Side-chain changes in a minibinder against a DUF3224 protein

The target was a DUF3224 domain-containing protein from Actinomycetes, and the sequence used may represent a single domain of it. Its binding site was a surface of β-strands bearing hydrophobic and some polar side chains, bordered by loops and a short helical segment with acidic residues.

Target sequence: MTSHTASFTVQMAPGAPIDGAADRFSLTKTWTGGAEGTSRGTMLTAGDPETGSAGYIASELFEGSLGGRSGTLALQQLGTMMDGAPALQYVIVPGSGTGDLAGTTGTLEIGEIHDDGRHEVRFTLG

The starting binder was a 77-residue protein with three helices: MEEIAFEVFQEFGSGYSDGDAALIYVGLVRRVRRNYEEFKKRSGVKNLSDEPDREELKKWMREVIREVIAEFEEAKQ

A model of the two together, with the target as the first chain:
């Protein structure tokens, strides 16, 4: 089991609504550290956060290097909040890797989020 | 209105995960939309078809997003 620590900053923008989602956002992330590169993707939300219960899914394509191996990976999130209690699954989509990242699987955990917008992330591979 | 809401969101969203930031933005827009006609009356807009002053609207949206964030943080407790 291999672990890499990285950070990202993210730029989000709302987009046109689509069927099946309350709201849609584009995501662009810049990754540094154990993952270097960019990811781009879309987040879809559901529910009303004012009720304390809502959720979101996202899919991103990462392009760059992870632990010195270069290529692309698809990353996906499923997040929920129930009565204010958050839960998040953030994964490397199996089979999505290209180049030196072919065959890469694992999970991501978001740690500290700094005031300057950096999100600390631990990749756990395998 | 969405343009101004997005500007206000960008001021406040950097300290959150992308999912939490999205939910905060949804909360801002929904609360603004729900209370917009009352805001126009309070702000002195004389014709109901007129738009309020951009800076006054942005100031109000900052108040709204602070409320949304406070409730979001309270719910996480």
């Amino acid at each position: 089991m291999t672990s890499h620590t990285a950070s990202f900053t993210v730029q989000m923008a709302p987009g046109a609504p689509i069927d099946g989602a309350a709201d849609r956002f584009s995501l662009t992330k810049t990754w540094t550290g154990g993952a270097e590169g960019t990811s781009r993707g879309t987040m879809l939300t559901a529910g009303d956060p004012e009720t304390g219960s809502a959720g979101y899914i996202a899919s991103e394509l990462f392009e760059g290097s992870l632990g010195g191996r270069s290529g692309t990976l698809a990353l996906q999130q499923l997040g929920t909040m129930m009565d204010g209690a958050p839960a998040l699954q953030y994964v490397i989509v199996p089979g999505s890797g290209t180049g030196d990242l072919a065959g890469t699987t694992g999970t991501l955990e978001i740690g500290e989020i700094h005031d300057d917008g950096r999100h600390e992330v631990r990749f756990t591979l395998g | 209105m969405e343009e101004i809401a997005f500007e206000v969101f960008q001021e406040f969203g950097s300290g959150y995960s992308d999912g939490d930031a999205a939910l905060i933005y949804v909360g801002l827009v929904r609360r603004v939309r729900r209370n917009y006609e009352e805001f126009k009356k309070r702000s002195g807009v004389k014709n109901l078809s007129d738009e309020p002053d951009r800076e006054e609207l942005k100031k109000w949206m900052r108040e709204v997003i602070r409320e949304v964030i406070a409730e979001f943080e309270e719910a996480k407790q």

All structures and outcomes were computed rather than measured, with each effect on binding assessed from the interface of a predicted complex.

Helix 2 of the binder supplied most of the starting interface. Its Asp18 met a polar spot on the target's strands, its Ala22, Leu23, Tyr25 and Val26 covered a largely nonpolar surface around target Phe25 and Pro49, and its Arg30, Arg31 and Arg34 faced target Asp48 and Glu50. Binder Phe6 in helix 1 and Phe72 in helix 3 flanked this core, and binder Tyr16 made a backbone hydrogen bond to target His119. Each mutant was built from, and compared with, the best design so far, called the template.

The first mutant was A22S+Y25F. Binder Ala22 had rested on target Phe25, and binder Tyr25 on target Pro14 and Phe25. The pair was computed to be strongly unfavorable, and no reliable bound arrangement emerged. A serine hydroxyl may have been costly to bury against an aromatic ring, or the tyrosine hydroxyl may have mattered. Neither mutation was kept.

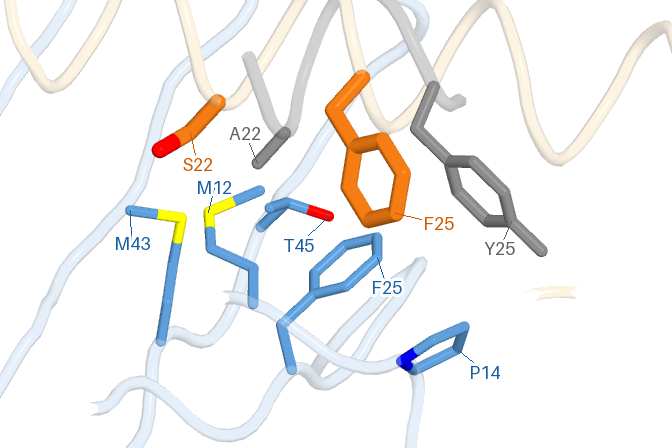
A22S+Y25F near target Pro14 and Phe25, with old side chains in gray, new ones in orange and target residues in blue. Only one of the repeated predictions is pictured each time, with dashes for its possible hydrogen bonds; the text follows the consensus of the predictions, so the two can differ.

G19L+R31H also altered helix 2, where Gly19 had grazed target Met43 and Tyr56 and Arg31 had formed a salt bridge with target Glu50. This mutant was predicted to bind worse and was dropped. Its placement was uncertain, but leucine could have crowded a close approach that glycine allowed, and mostly neutral histidine would be a poor partner for glutamate.

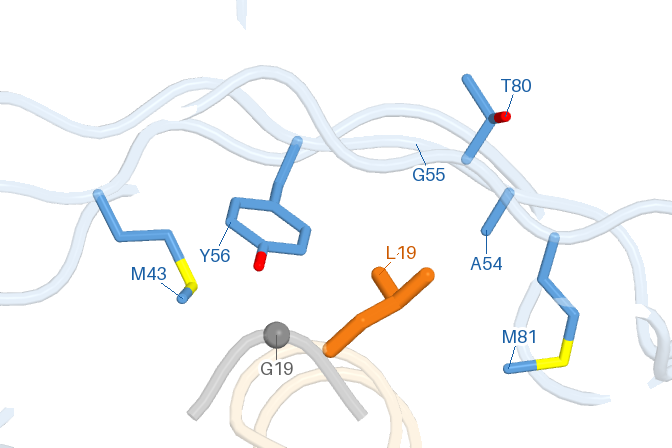
G19L beside target Met43 and Tyr56.

S14Y+A75Y changed the periphery. Binder Ser14, in a loop, had lightly touched the target from Ile113 to His119, and Ala75 in helix 3 had brushed target Asp83 and Gly84. The predicted effect was neutral, so the template stood. Tyr14 lay against target Gly117 and Tyr75 against target Gly52, contacts perhaps too exposed to add much.

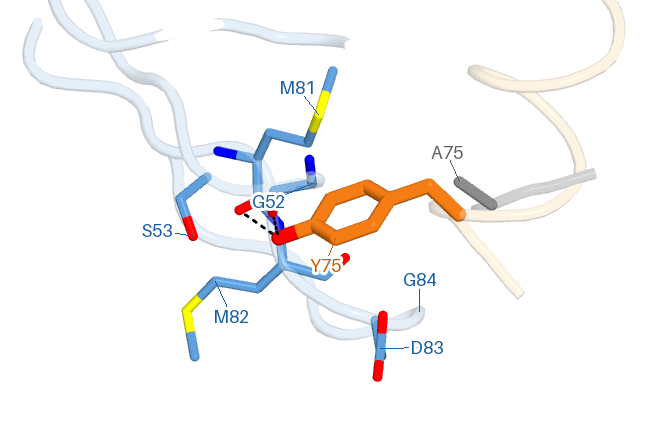
A75Y near target Gly52, Asp83 and Gly84.

A22I+A75G replaced the binder alanine on target Phe25 and the one near target Asp83 and Gly84. By the model, this mutant was far less likely to bind, and it was discarded. It found no dependable position on the target. Branched isoleucine may not have fitted the space at position 22, while glycine may have loosened the end of helix 3.

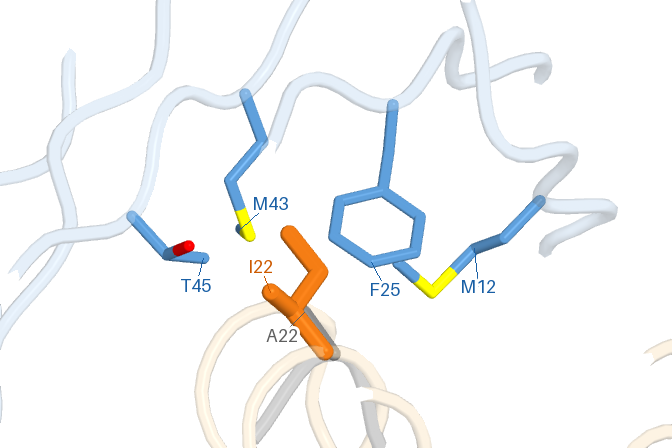
A22I, laid onto the template's pose, near target Met12, Phe25, Met43 and Thr45.

Next came L23I+R30H. Binder Leu23 had covered target Thr45, Pro49 and Ala54, while Arg30 had paired with target Asp48 and hydrogen-bonded to the backbone of target Gly47. The mutations were predicted to diminish binding and were not retained. The complex was too uncertain to show new contacts. Histidine probably lacked the reach and charge of arginine, and isoleucine may have fitted less well than leucine.

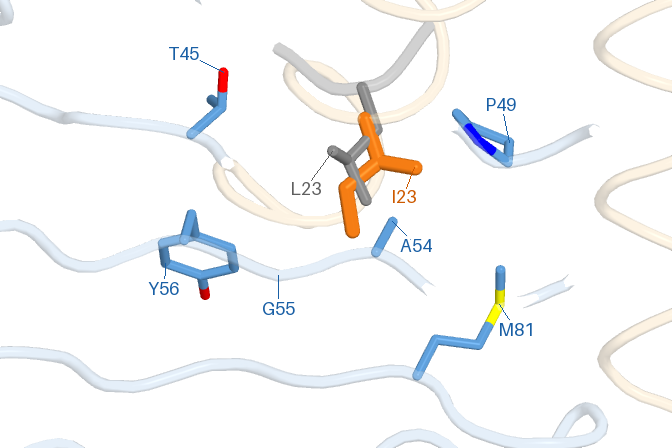
L23I among target Thr45, Pro49 and Ala54.

The single mutation D18E lengthened an acidic side chain at the start of helix 2. Asp18 had formed a salt bridge with target Lys29 and a hydrogen bond to Gln77, touching the target's Met12 and Met43 and lying near its like-charged Glu60. The change was computed to be favorable, and Glu18 entered the template. It kept those neighbors except Met12 and added a backbone hydrogen bond to target His119. The extra methylene group plausibly let the carboxylate reach its partners while the backbone settled more comfortably.

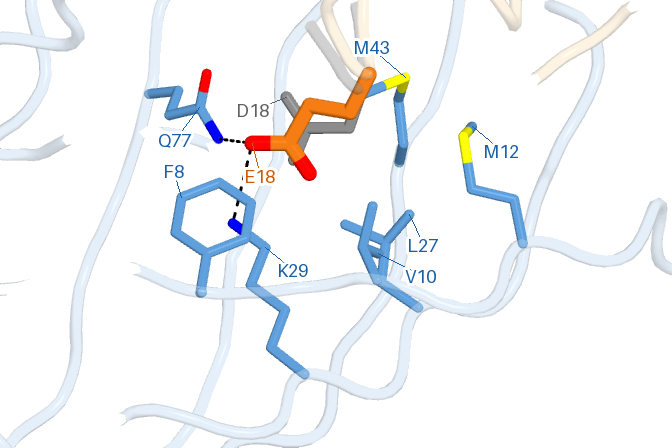
D18E with target Lys29, Met43 and Gln77.

In S17P+A75K, both original residues had made only glancing contacts, binder Ser17 with target Ile113 and His119, and Ala75 with target Asp83 and Gly84. Predicted binding was essentially unchanged. Pro17 leaned on target Ile113, and Lys75 on target Thr51 and Gly52. Added contact at the rim again brought no evident gain, and the template was left alone.

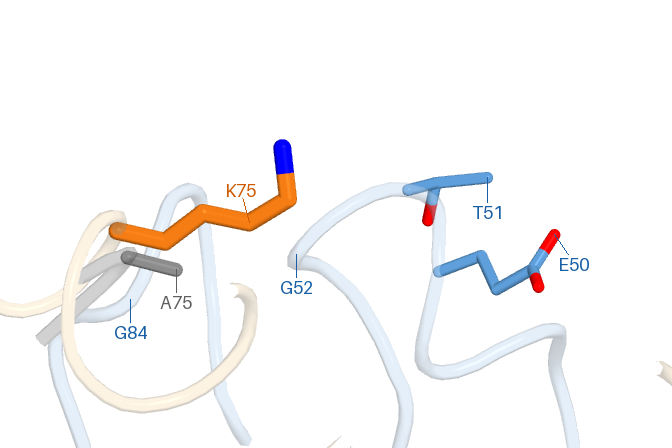
A75K near target Thr51 and Gly52.

A22M+R30M put methionine in place of the binder alanine on target Phe25 and the arginine that engaged target Gly47 and Asp48. The predicted effect was strongly negative, with no trustworthy complex, and the mutant was set aside. Methionine was probably too large for position 22, and at position 30 it could not form a salt bridge.

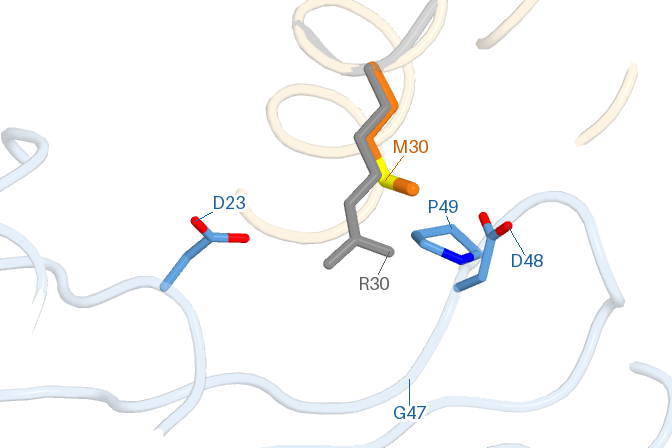
R30M, laid onto the template's pose, near target Gly47 and Asp48.

R30H alone then replaced the same arginine, with its hydrogen bond to target Gly47 and salt bridge to Asp48. The mutant was predicted to bind worse, so Arg30 stayed. His30 only skimmed target Asp23 and Asp48, and binder Glu18 lost its backbone bond to target His119. This isolated change suggested that position 30 needed a long, positively charged side chain.

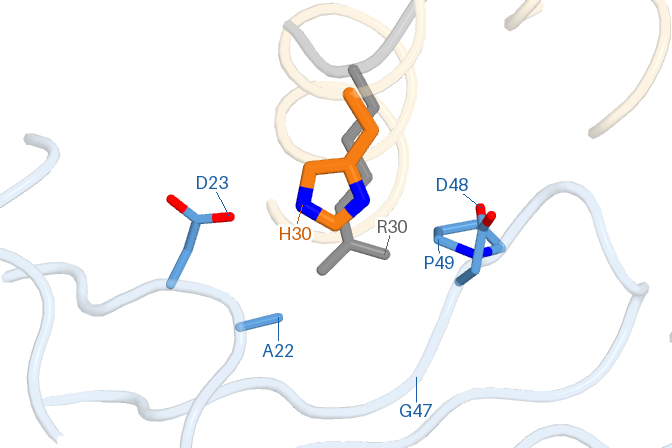
R30H near target Asp23, Gly47 and Asp48.

F9L+E18D combined a change at binder Phe9, which had no consistent target contact, with shortening of the glutamate that met target Lys29, Met43, Gln77 and His119. The pair was computed to be unfavorable and was rejected. Asp18 still reached target Lys29 and Gln77 and touched Val10 and Met43, but lacked the backbone bond to His119. This agreed with the earlier preference for glutamate, although Leu9, also away from the target, may have contributed.

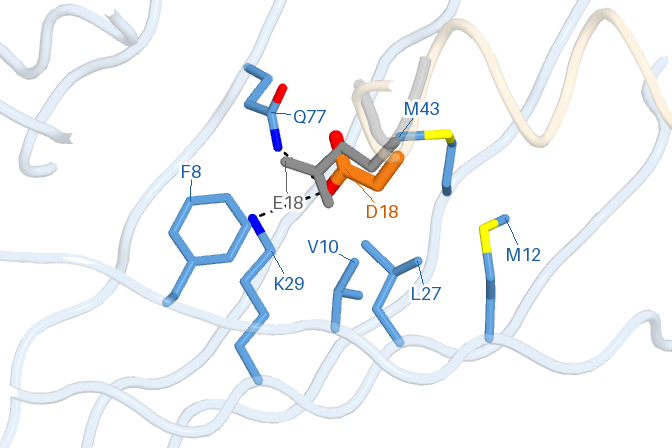
E18D with target Val10, Lys29, Met43 and Gln77.

F72V+A75M reshaped helix 3, where Phe72 had rested on target Met81 and Ala75 had scarcely reached target Asp83 and Gly84. The combination was predicted to boost binding and became the template. Val72 touched target Pro49, while Met75 spread over target Pro49, Gly52, Ser53 and Met81 and made a main-chain hydrogen bond with Gly84. Binder Ala21 gained target Met12, whereas Glu18 lost target Met43 and His119, and Leu23 lost target Thr45. Flexible methionine may have covered enough nonpolar surface to outweigh these losses, but its share could not be separated from that of valine.

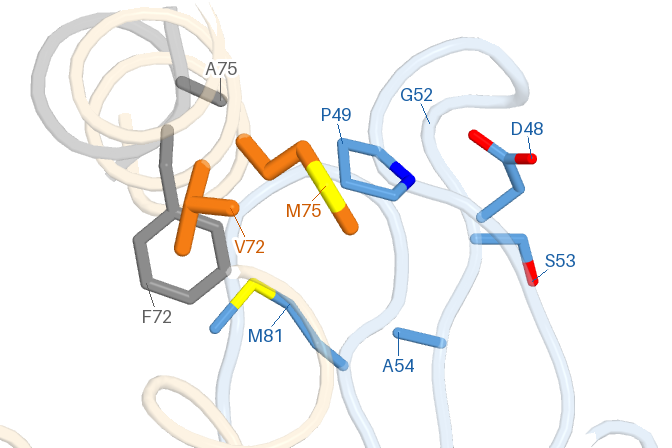
F72V+A75M near target Pro49, Gly52, Ser53 and Met81.

Y25L+M75Y exchanged that methionine, along with the binder tyrosine lying on target Pro14 and Phe25. This mutant was predicted to bind far worse and was not adopted. Leu25 kept target Phe25 but lost Pro14. Tyr75 retained target Gly52 and Gly84 and hydrogen-bonded to the backbone of Pro49 and Glu50, but gave up Ser53 and Met81. Binder Glu2, Gln10 and Leu23 also gained contacts. These additions apparently did not make up for the lost packing.

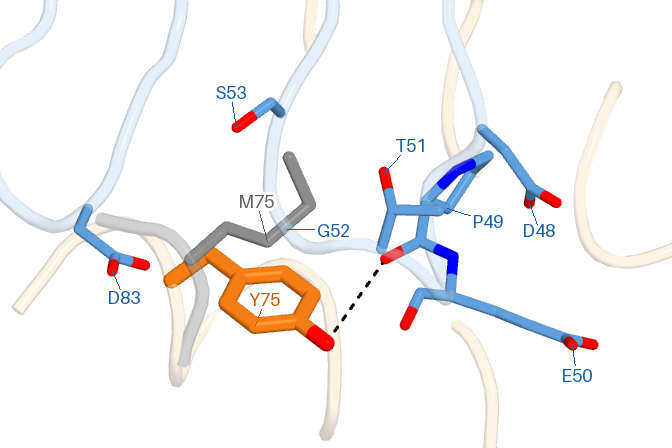
M75Y near target Pro49, Glu50 and Gly52.

L23F+G27L enlarged residues on successive turns of helix 2. Leu23 had contacted target Pro49 and Ala54, and Gly27 had hardly reached Pro49. The predicted effect was positive, and both mutations were carried forward. Phe23 extended over target Pro49, Ala54, Gly55 and Met81, and Leu27 met target Pro49 and Glu50. Together they probably filled spare room around the proline. In exchange, binder Arg34 lost its salt bridge with target Glu50, and Met75 lost target Pro49 and Gly84.

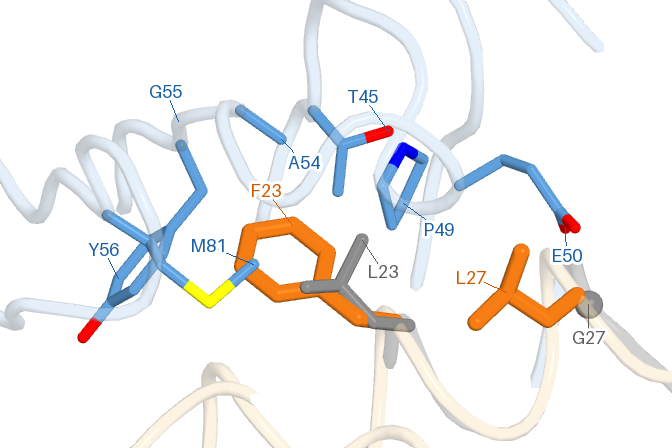
L23F+G27L with target Pro49, Glu50, Ala54 and Met81.

F6W+S49D altered binder Phe6, then resting on target Ala13 and Pro14, and binder Ser49, a loop residue with no lasting target contact. The mutant was about as likely to bind as the template, by the model, and did not replace it. Trp6 touched target Met12 and Pro14, and Asp49 stayed clear of the target. Binder Phe23 gained target Thr45 while Tyr16 lost its bond to target His119, so gains and losses may have canceled.

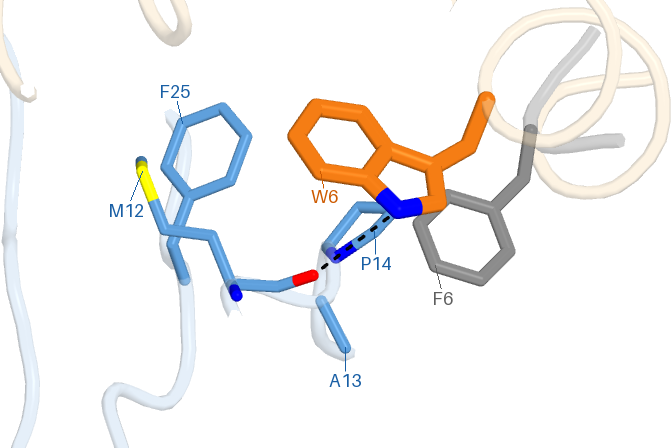
F6W beside target Met12, Ala13 and Pro14.

L28Y+V72F changed binder residues that had no steady hold on the target, Val72 having by then lost its earlier contact. The pair was computed to be favorable and joined the template. Phe72 again lay on target Met81, while Tyr28 remained off the interface. Binder Phe6 regained target Met12, Arg30 took over the salt bridge to target Glu50 from Arg31, and binder Glu71 no longer sat near that like charge. Restored packing and reduced repulsion may both have helped, but the contacts did not reveal the role of Tyr28.

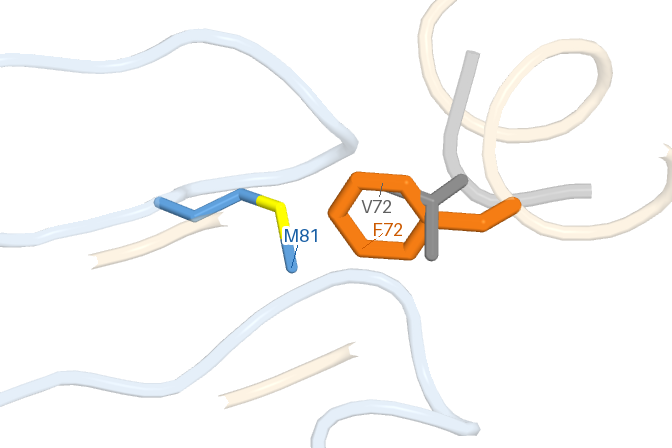
V72F with target Met81.

L27F+R30M replaced the binder leucine on target Pro49 and Glu50 and the arginine bridging target Asp48 and Glu50. The mutations were predicted to diminish binding greatly and were left out. The binder shifted, with Phe27 on target Asp48, Pro49 and Gly52 through Ala54, and Met30 on target Gly47 and Pro49. Binder Ala22 left target Phe25, Phe6 moved onto that ring from target Met12 and Ala13, and binder Glu2 approached the like-charged target Asp23. Extra bulk combined with the loss of a charged anchor probably displaced the helix.

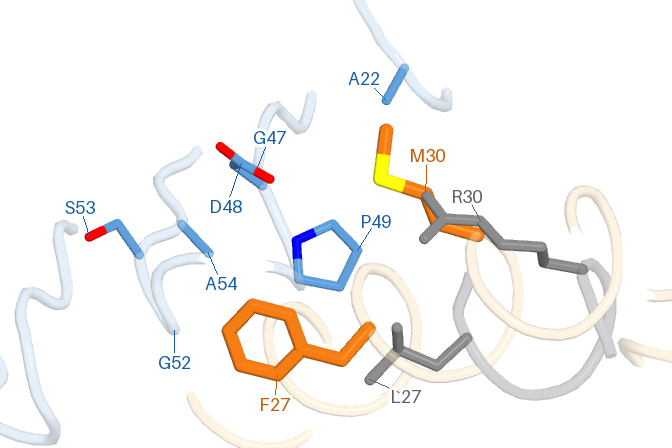
L27F+R30M near target Gly47, Asp48, Pro49 and Ala54.

The best design was therefore the L28Y+V72F mutant, which differed from the start by D18E+L23F+G27L+L28Y+A75M, position 72 having returned to phenylalanine. It was predicted to bind far better than the starting binder, with a confidently modeled interface.

Final sequence: MEEIAFEVFQEFGSGYSEGDAAFIYVLYVRRVRRNYEEFKKRSGVKNLSDEPDREELKKWMREVIREVIAEFEEMKQ

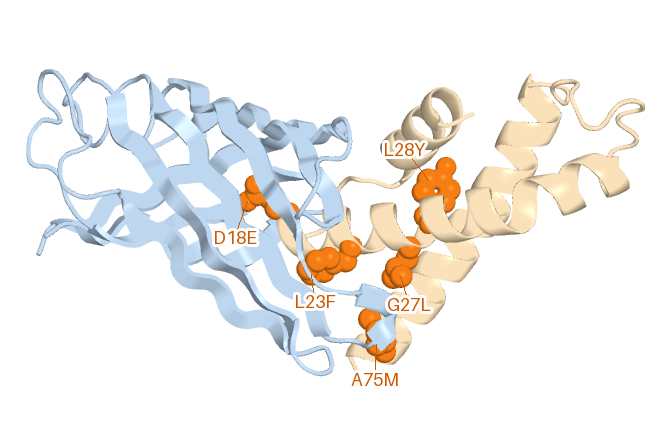
The whole final complex, with the target in pale blue, the binder in pale orange and side chains that differ from the start as orange spheres.

Against this target, the predictions favored a helix with a nonpolar center and a charged anchor on either side. At binder position 18, glutamate suited target Lys29 and Gln77 better than aspartate did, and at position 30, arginine suited the acidic patch of target Asp48 and Glu50. Only these preferences were isolated by single mutations. Paired mutations pointed to a small nonpolar Ala22 on target Phe25, Tyr25 across target Pro14 and Phe25, and the larger hydrophobic Phe23 and Leu27 around target Pro49, which binder Val26 also touched. On the flanks, the favored design placed aromatic Phe6 on target Met12 through Pro14, and Phe72 and Met75 on target Met81. The predictions argued against bulk or polarity at binder position 22, replacement of Tyr25, and loss of charge at position 30, while extra rim contacts from positions 14 and 17 brought no evident benefit.